The target was a FAS1 domain-containing protein from Daphnia.

Target sequence: MKLSLLFLGLFLVATSLSNPAPESIMELLLKARQDRLSTLVQAIQAAGLAETLQKEGPFTLFAPVNDAFKKLPEESVAKLTATPTELKKFLLRHVVKGNIPLSELKTGDLTSLEGGISKITVSAPDNITVDKAKIYAPMNLTSTTAVNGVIHFIDHVLLP

Starting minibinder sequence: MSLREELIELYEQLRRLLRGDERRIRRVGRRYLRQVRRLQGEVERFFRRRGLEPPPSDRPFDPDDPDVRQVVFHMIFYLRGVIDRMQ

Computed backbone of the complex, before any changes:
Amino acid sequence: MKLSLLFLGLFLVATSLSNPAPESIMELLLKARQDRLSTLVQAIQAAGLAETLQKEGPFTLFAPVNDAFKKLPEESVAKLTATPTELKKFLLRHVVKGNIPLSELKTGDLTSLEGGISKITVSAPDNITVDKAKIYAPMNLTSTTAVNGVIHFIDHVLLP
Amino acid sequence: MSLREELIELYEQLRRLLRGDERRIRRVGRRYLRQVRRLQGEVERFFRRRGLEPPPSDRPFDPDDPDVRQVVFHMIFYLRGVIDRMQ
């Protein structure tokens, strides 16, 4: 435990001090998991998608926070937890090819890697939705930008 | 019953438990606590004997956690990862 915490701390300091290149999506998720993303991180690891989010891209990830999982309908919980294939499809529903920062999101449709459509609605600069999910405005975050994409935090999971 | 079969059985029990309300989840979850701890120990030994690292578990199984649904979700995903890495 202490070694893991020290290693994580050293990693963060090292990347900040060396004219930092942005971290990968997976590295940013691991940094944030203690706060509100621990369920998503565990799901990504269980589905075998960590390597993809570490090394491939560019991706735009709509990352549901822990509270978003609490809002899942019962039948959706049963489906996403049934098999590794269903968990992977669920997670890929949240990934869009390409790097789309918050300022470049426009009202319209995006196609996920799973194939489902994510309907973006921009009603104000700080009021953007993906389907029913609100994107949190990251006013206090130092970065949601990764070397291989961008992360937008959302308050509901995306369903097909 | 093999370790893998026990893990699958626990996985299915927790999937069913997640459909209950928080009161039921805490009550029934307390009954599973010793089984969960034993099986996690057996998983660690299974992987170590083979020179492998077990899948990580970032959140302890604590039925009294203020966010007990997340505790159960974490355990379900942990078990999914373990079961898939056993043959």
């Amino acid at each position: 435990m202490k070694l893991s915490l020290l290693f994580l701390g050293l990693f963060l300091v090292a990347t900040s001090l060396s004219n930092p290149a942005p971290e990968s999506i997976m590295e940013l998720l691991l940094k944030a998991r203690q706060d509100r993303l621990s369920t998503l991180v565990q799901a990504i690891q269980a589905a075998g998608l960590a390597e993809t989010l570490q090394k491939e891209g560019p991706f735009t990830l709509f990352a549901p926070v822990n509270d978003a999982f609490k809002k899942l309908p019962e039948e959706s919980v049963a489906k996403l937890t049934a098999t590794p294939t269903e968990l992977k499809k669920f997670l890929l529903r949240h990934v869009v090819k390409g790097n789309i920062p918050l300022s470049e999101l426009k009202t319209g449709d995006l196609t996920s890697l799973e194939g489902g459509i994510s309907k973006i609605t921009v009603s104000a600069p700080d009021n953007i939705t993906v389907d029913k999910a609100k994107i949190y405005a990251p006013m206090n975050l130092t970065s949601t930008t990764a070397v291989n994409g961008v992360i937008h935090f959302i308050d509901h999971v995306l369903l097909p | 019953m093999s370790l893998r079969e026990e893990l699958i059985e626990l996985y299915e029990q927790l999937r069913r438990l997640l459909r209950g309300d928080e009161r039921r989840i805490r009550r029934v979850g307390r009954r599973y606590l010793r089984q969960v701890r034993r099986l996690q120990g057996e998983v660690e030994r299974f992987f170590r004997r083979r020179g492998l690292e077990p899948p990580p578990s970032d959140r302890p199984f604590d039925p009294d956690d203020p966010d007990v649904r997340q505790v159960v979700f974490h355990m379900i995903f942990y078990l999914r990862g373990v079961i898939d890495r056993m043959q």

All structures and binding outcomes here are computational predictions, and none has been measured.

In round 1, with F77Y and R80N present in the binder's third helix, predicted binding appeared greatly diminished. F77 had nestled among target T39, Q42, A43, L80 and L87, while R80 lay against target A46 and P84. A tyrosine hydroxyl may have been unwelcome in that largely nonpolar pocket, but the variant could not be placed reliably on the target, and either change could have been responsible.

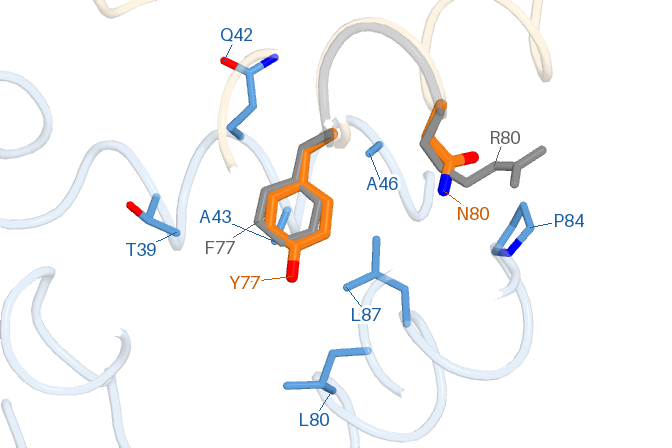
F77Y and R80N near target T39, Q42, A46 and P84, with old side chains in gray, new ones in orange and target residues in blue. Here and below, any dashes link polar atoms that lie close in one sampled model; a bond that most other predictions lack is treated as absent in the text.

With Y78D and R80S, the binder in round 2 was expected to bind less avidly than the starting design. Y78 had only grazed target Q42, and serine was probably too short to replace R80 against target A46 and P84. No dependable bound structure emerged to test that idea, and the start remained the working design.

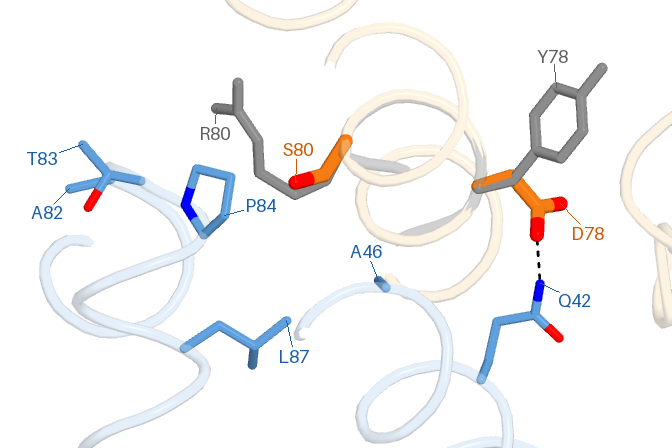
Y78D and R80S beside target Q42, A46 and P84.

Modeling suggested that, upon Y11Q and D58S in round 3, the binder gained a great deal of affinity. In the first helix, Q11 gave up the tyrosine's hydrogen bond to the backbone of target T81. In the loop, position 58 traded a salt bridge with target R33 for hydrogen bonds to target Q42 through both backbone and side chain. A small polar residue may have seated the loop better, though its effect was not separated from that of Y11Q. Both changes were kept.

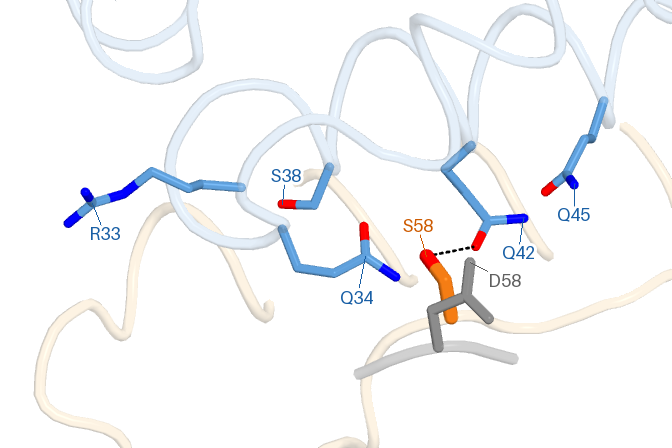
D58S among target R33, S38 and Q42.

Applied to the working design in round 4, Q11F, H74L and D84Q strongly disfavored predicted binding. H74 had hydrogen-bonded to target S38, T39 and Q42, whereas leucine could only rest against them. F11 still had little contact with target T81, and Q84 stayed against target P84. Binder S58 also lost its backbone hydrogen bond to target Q42, so the cost may have extended into the loop. The changes were dropped.

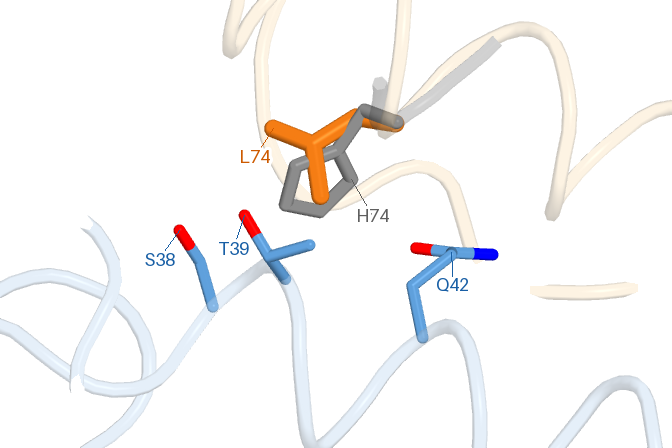
H74L facing target S38, T39 and Q42.

Put simply, E42R, S57I and H74V in round 5 were predicted to make the binder stick much more tightly. Position 42, in the second helix, had no lasting target contact before or after, and position 57 still only brushed target Q42. V74 gave up the histidine's hydrogen bonds and sat against target S38, T39 and Q42, while binder S58 settled onto target S38 and V41. Those hydrogen bonds were evidently dispensable, and compact valine may have left the loop more room than leucine had. All three changes were carried forward and shared the credit.

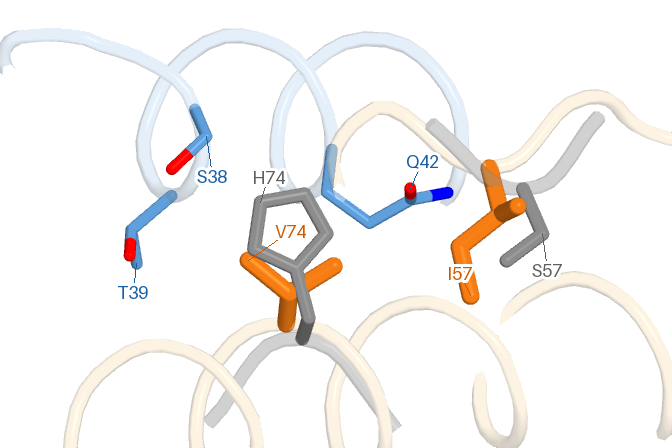
H74V and S57I near target S38, T39 and Q42.

In the presence of F73Y, in round 6, computed binding appeared essentially unaffected. The ring still lay against target F69, K70 and V77, and its new hydroxyl reached the backbone of target F69. That hydrogen bond brought no clear benefit, so phenylalanine stayed.

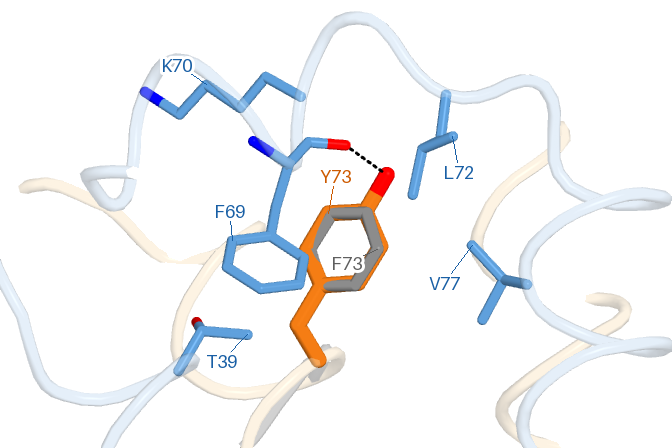
F73Y beside target F69, K70 and V77.

With I57R and R80S in round 7, the binder was expected to bind far less avidly. I57 had been marginal at the interface, but R80 by now hydrogen-bonded to the backbone of target T81 and A82. Losing that reach was a plausible cause, although the model found no convincing arrangement for the pair of proteins. Neither change survived.

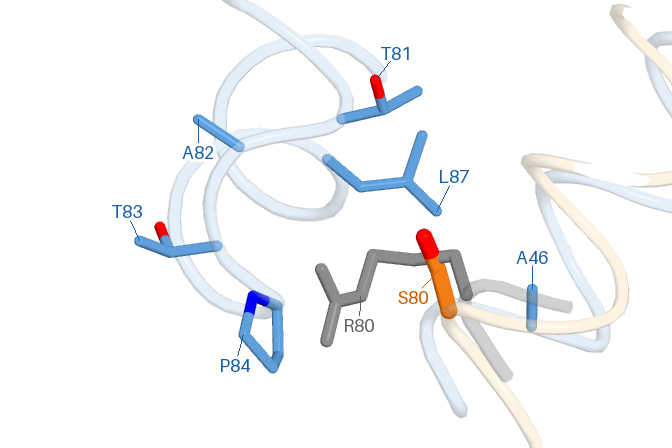
R80S near target T81, A82 and T83.

Modeling of Q40L in round 8 suggested that the binder retained its affinity. Neither side chain at this second-helix position made sustained contact with the target, and the change was not adopted.

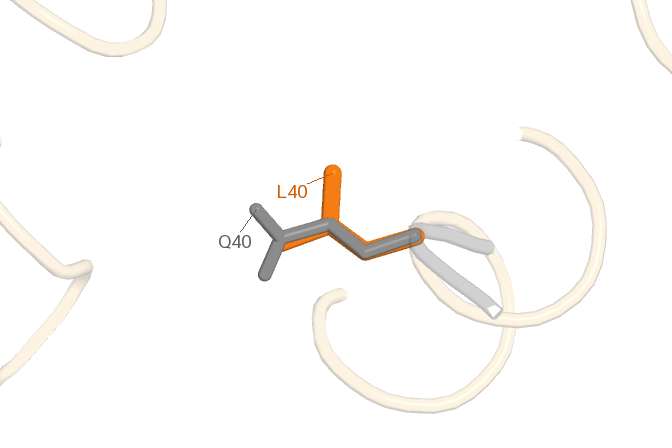
Q40L, with no target residue near enough to be shown.

Applied in round 9, S58T was roughly neutral for predicted binding. Threonine preserved serine's hydrogen bonds to target S38 and Q42 and added some packing against the latter. Either small hydroxyl-bearing residue seemed to suit the site, and serine remained.

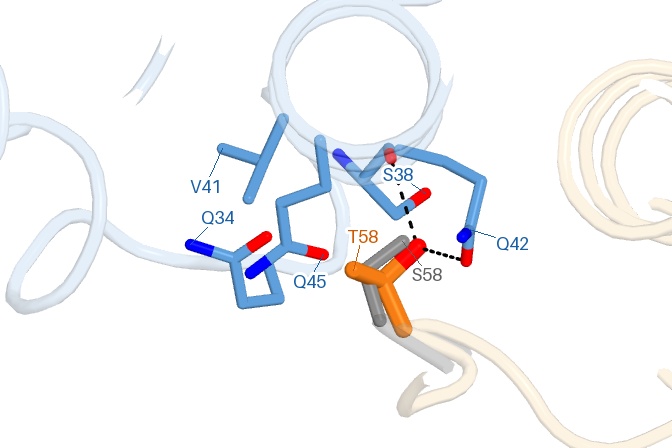
S58T among target S38, V41 and Q42.

In round 10, R59Y and V74Q made the modeled binder stick much less tightly. R59 had hydrogen-bonded to target S38 and the backbone of target Q34, while tyrosine turned to the backbone of target L30 and A32. Q74 gained a hydrogen bond to target S38 but no longer leaned on target Q42, and binder R15 lost its hydrogen bonding to target T81. The new polar contacts apparently did not repay the old ones, and both changes were discarded.

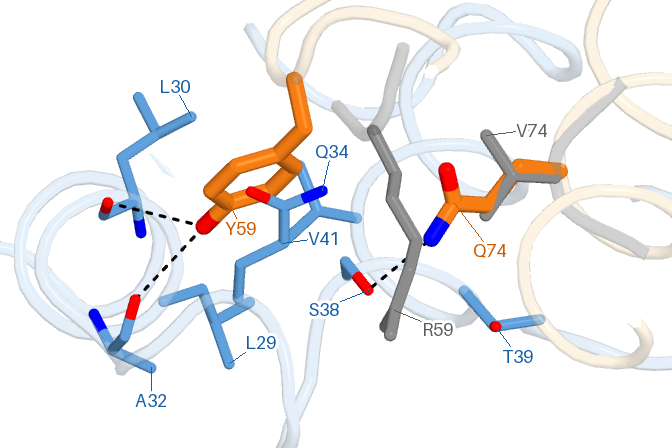
R59Y and V74Q near target L30, A32, Q34 and S38.

In the presence of P56Y, R69Y and R80W, in round 11, predicted binding appeared diminished. Y56 added packing against target L30, V41 and Q45, and Y69 stayed against target K70. W80 covered target A82, T83 and P84 but lacked the arginine's hydrogen bonds to the target backbone, a loss that may have outweighed the added aromatic surface. The working design stood.

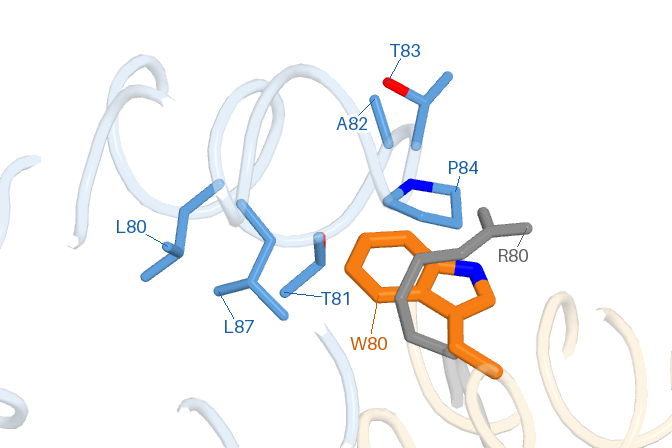
R80W beside target T81, A82, T83 and P84.

With D67N and F73R, the binder in round 12 was predicted to bind far less avidly. Binder D67 had formed a salt bridge with target K70, and F73 had rested on target F69, K70 and V77. Neither replacement held any lasting contact, and both were rejected. Removing an acid and adding a positive charge near a lysine probably worked against the binder, as did losing the ring.

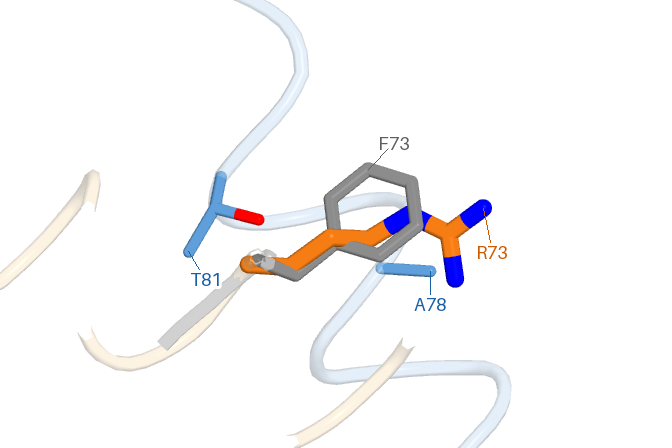
F73R near target A78 and T81, with the old binder overlaid on the new pose.

Modeling suggested that, upon Q70D in round 13, the binder gained affinity. Glutamine had hydrogen-bonded to target T39 and the backbone of target N66. Aspartate bonded to that asparagine's side chain and formed a salt bridge with target K70. Because the change came alone, the gain belonged to it, most likely through charge pairing, and it joined the working design.

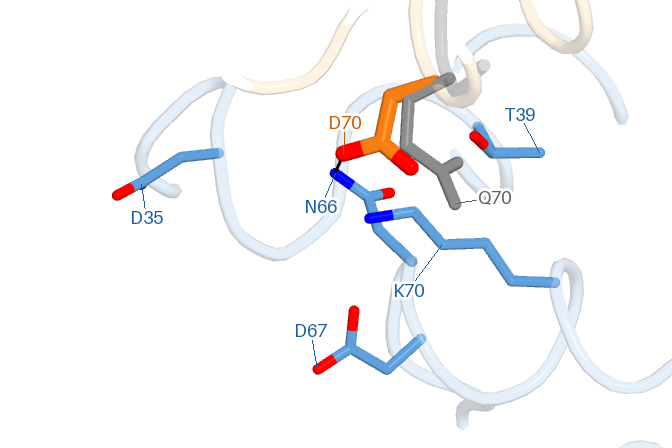
Q70D among target T39, N66 and K70.

Applied to this design in round 14, R59Y and F73I strongly disfavored computed binding. Y59 lost the arginine's hydrogen bonds and scarcely reached target S38, while its neighbor S58 lost hydrogen bonds to target S38 and Q42. I73 still met target F69 and K70 but not T39 or V77, suggesting that it could not span the patch as a ring did. Either change could have hurt, and neither was kept.

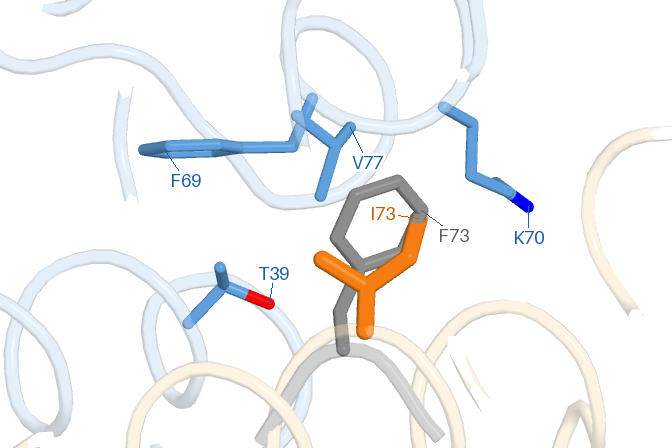
F73I facing target T39, F69, K70 and V77.

In plain terms, I57F, R80N and R85K in round 15 were expected to make the binder stick less tightly. F57 remained peripheral. N80 lost the hydrogen bonds to the backbone of target T81 and A82, and K85 lost those to the backbone of target Q45 and A46. Lysine preserved the charge, so arginine's reach and forked tip may have been what those contacts needed. The set was dropped.

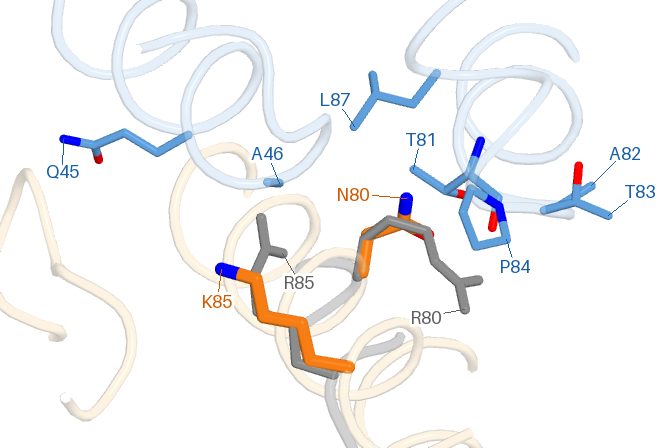
R80N and R85K near target Q45, A46, T81 and A82.

In the presence of D70R, in round 16, predicted binding appeared sharply diminished. Arginine found a hydrogen bond to target S38, but the salt bridge with target K70 vanished, and binder R59 lost its hydrogen bonds to target Q34 and S38. This supported a preference for negative charge at binder position 70, where aspartate stayed.

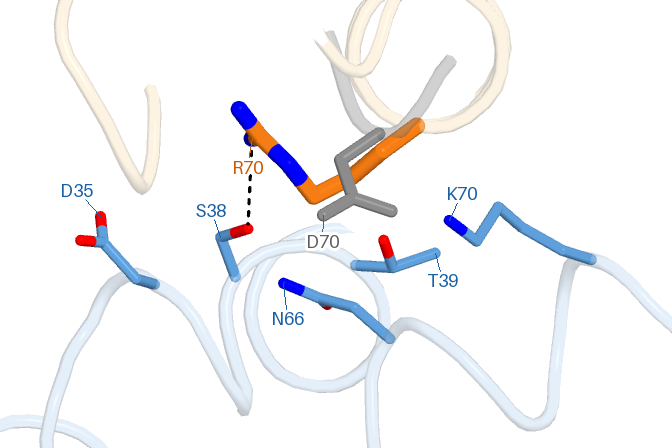
D70R among target S38, N66 and K70.

With Q11T, V74T and Y78L in round 17, the binder was expected to bind much less avidly. Q11 had only skimmed target T81, while V74 pressed against target S38 and Q42, and Y78 against that same glutamine. Disturbed packing there was one possibility, but no trustworthy complex was available to explain the loss. The changes were set aside.

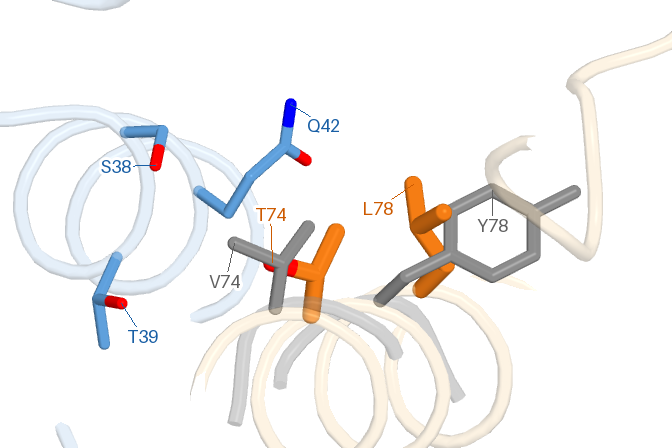
V74T and Y78L beside target S38, T39 and Q42.

Modeling of D84S in round 18 suggested that the binder kept about the same affinity. Serine touched target P84 as aspartate had, implying that charge mattered little there. The change was not taken up.

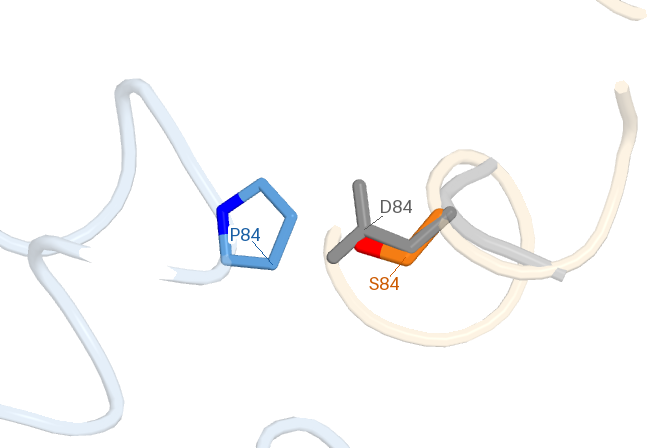
D84S next to target P84.

The best design overall was therefore the one from round 13, carrying Y11Q, E42R, S57I, D58S, Q70D and H74V. Its predicted binding was far better than that of the start, and its interface was modeled with confidence.

Final sequence: MSLREELIELQEQLRRLLRGDERRIRRVGRRYLRQVRRLQGRVERFFRRRGLEPPPISRPFDPDDPDVRDVVFVMIFYLRGVIDRMQ

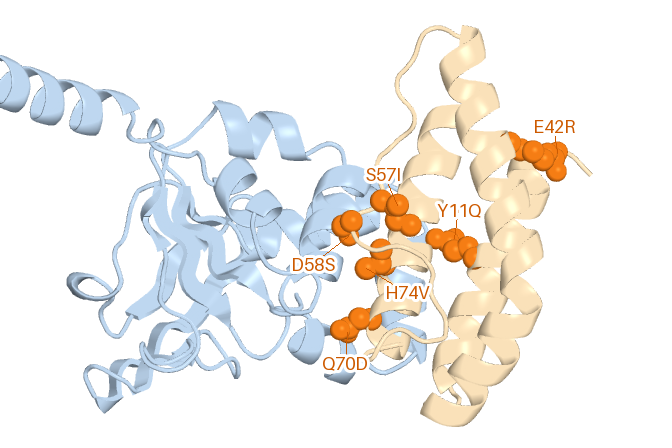
The whole final complex, with the target in pale blue, the binder in pale orange and side chains that differ from the start as orange spheres.

For this target, the predictions favored an aromatic core on the binder's third helix: F77 in the pocket around target A43, L80 and L87, and phenylalanine or tyrosine at 73 across target F69 and V77. Beside it they favored acidic residues facing target K70, with the clearest evidence for aspartate at binder position 70 and weaker support at 67. Near target S38 and Q42, the better designs used small side chains, with valine at 74 and serine or threonine at 58. Binder arginines at 59, 80 and 85 supplied hydrogen bonds to the target backbone, while positions 40 and 84 tolerated the substitutions tried alone.

The predictions argued most directly against arginine at binder position 70. They also discouraged losing the ring at 73, adding a hydroxyl at 77, putting larger or polar residues at 74 and replacing the backbone-binding arginines, although those changes were only ever tested alongside others.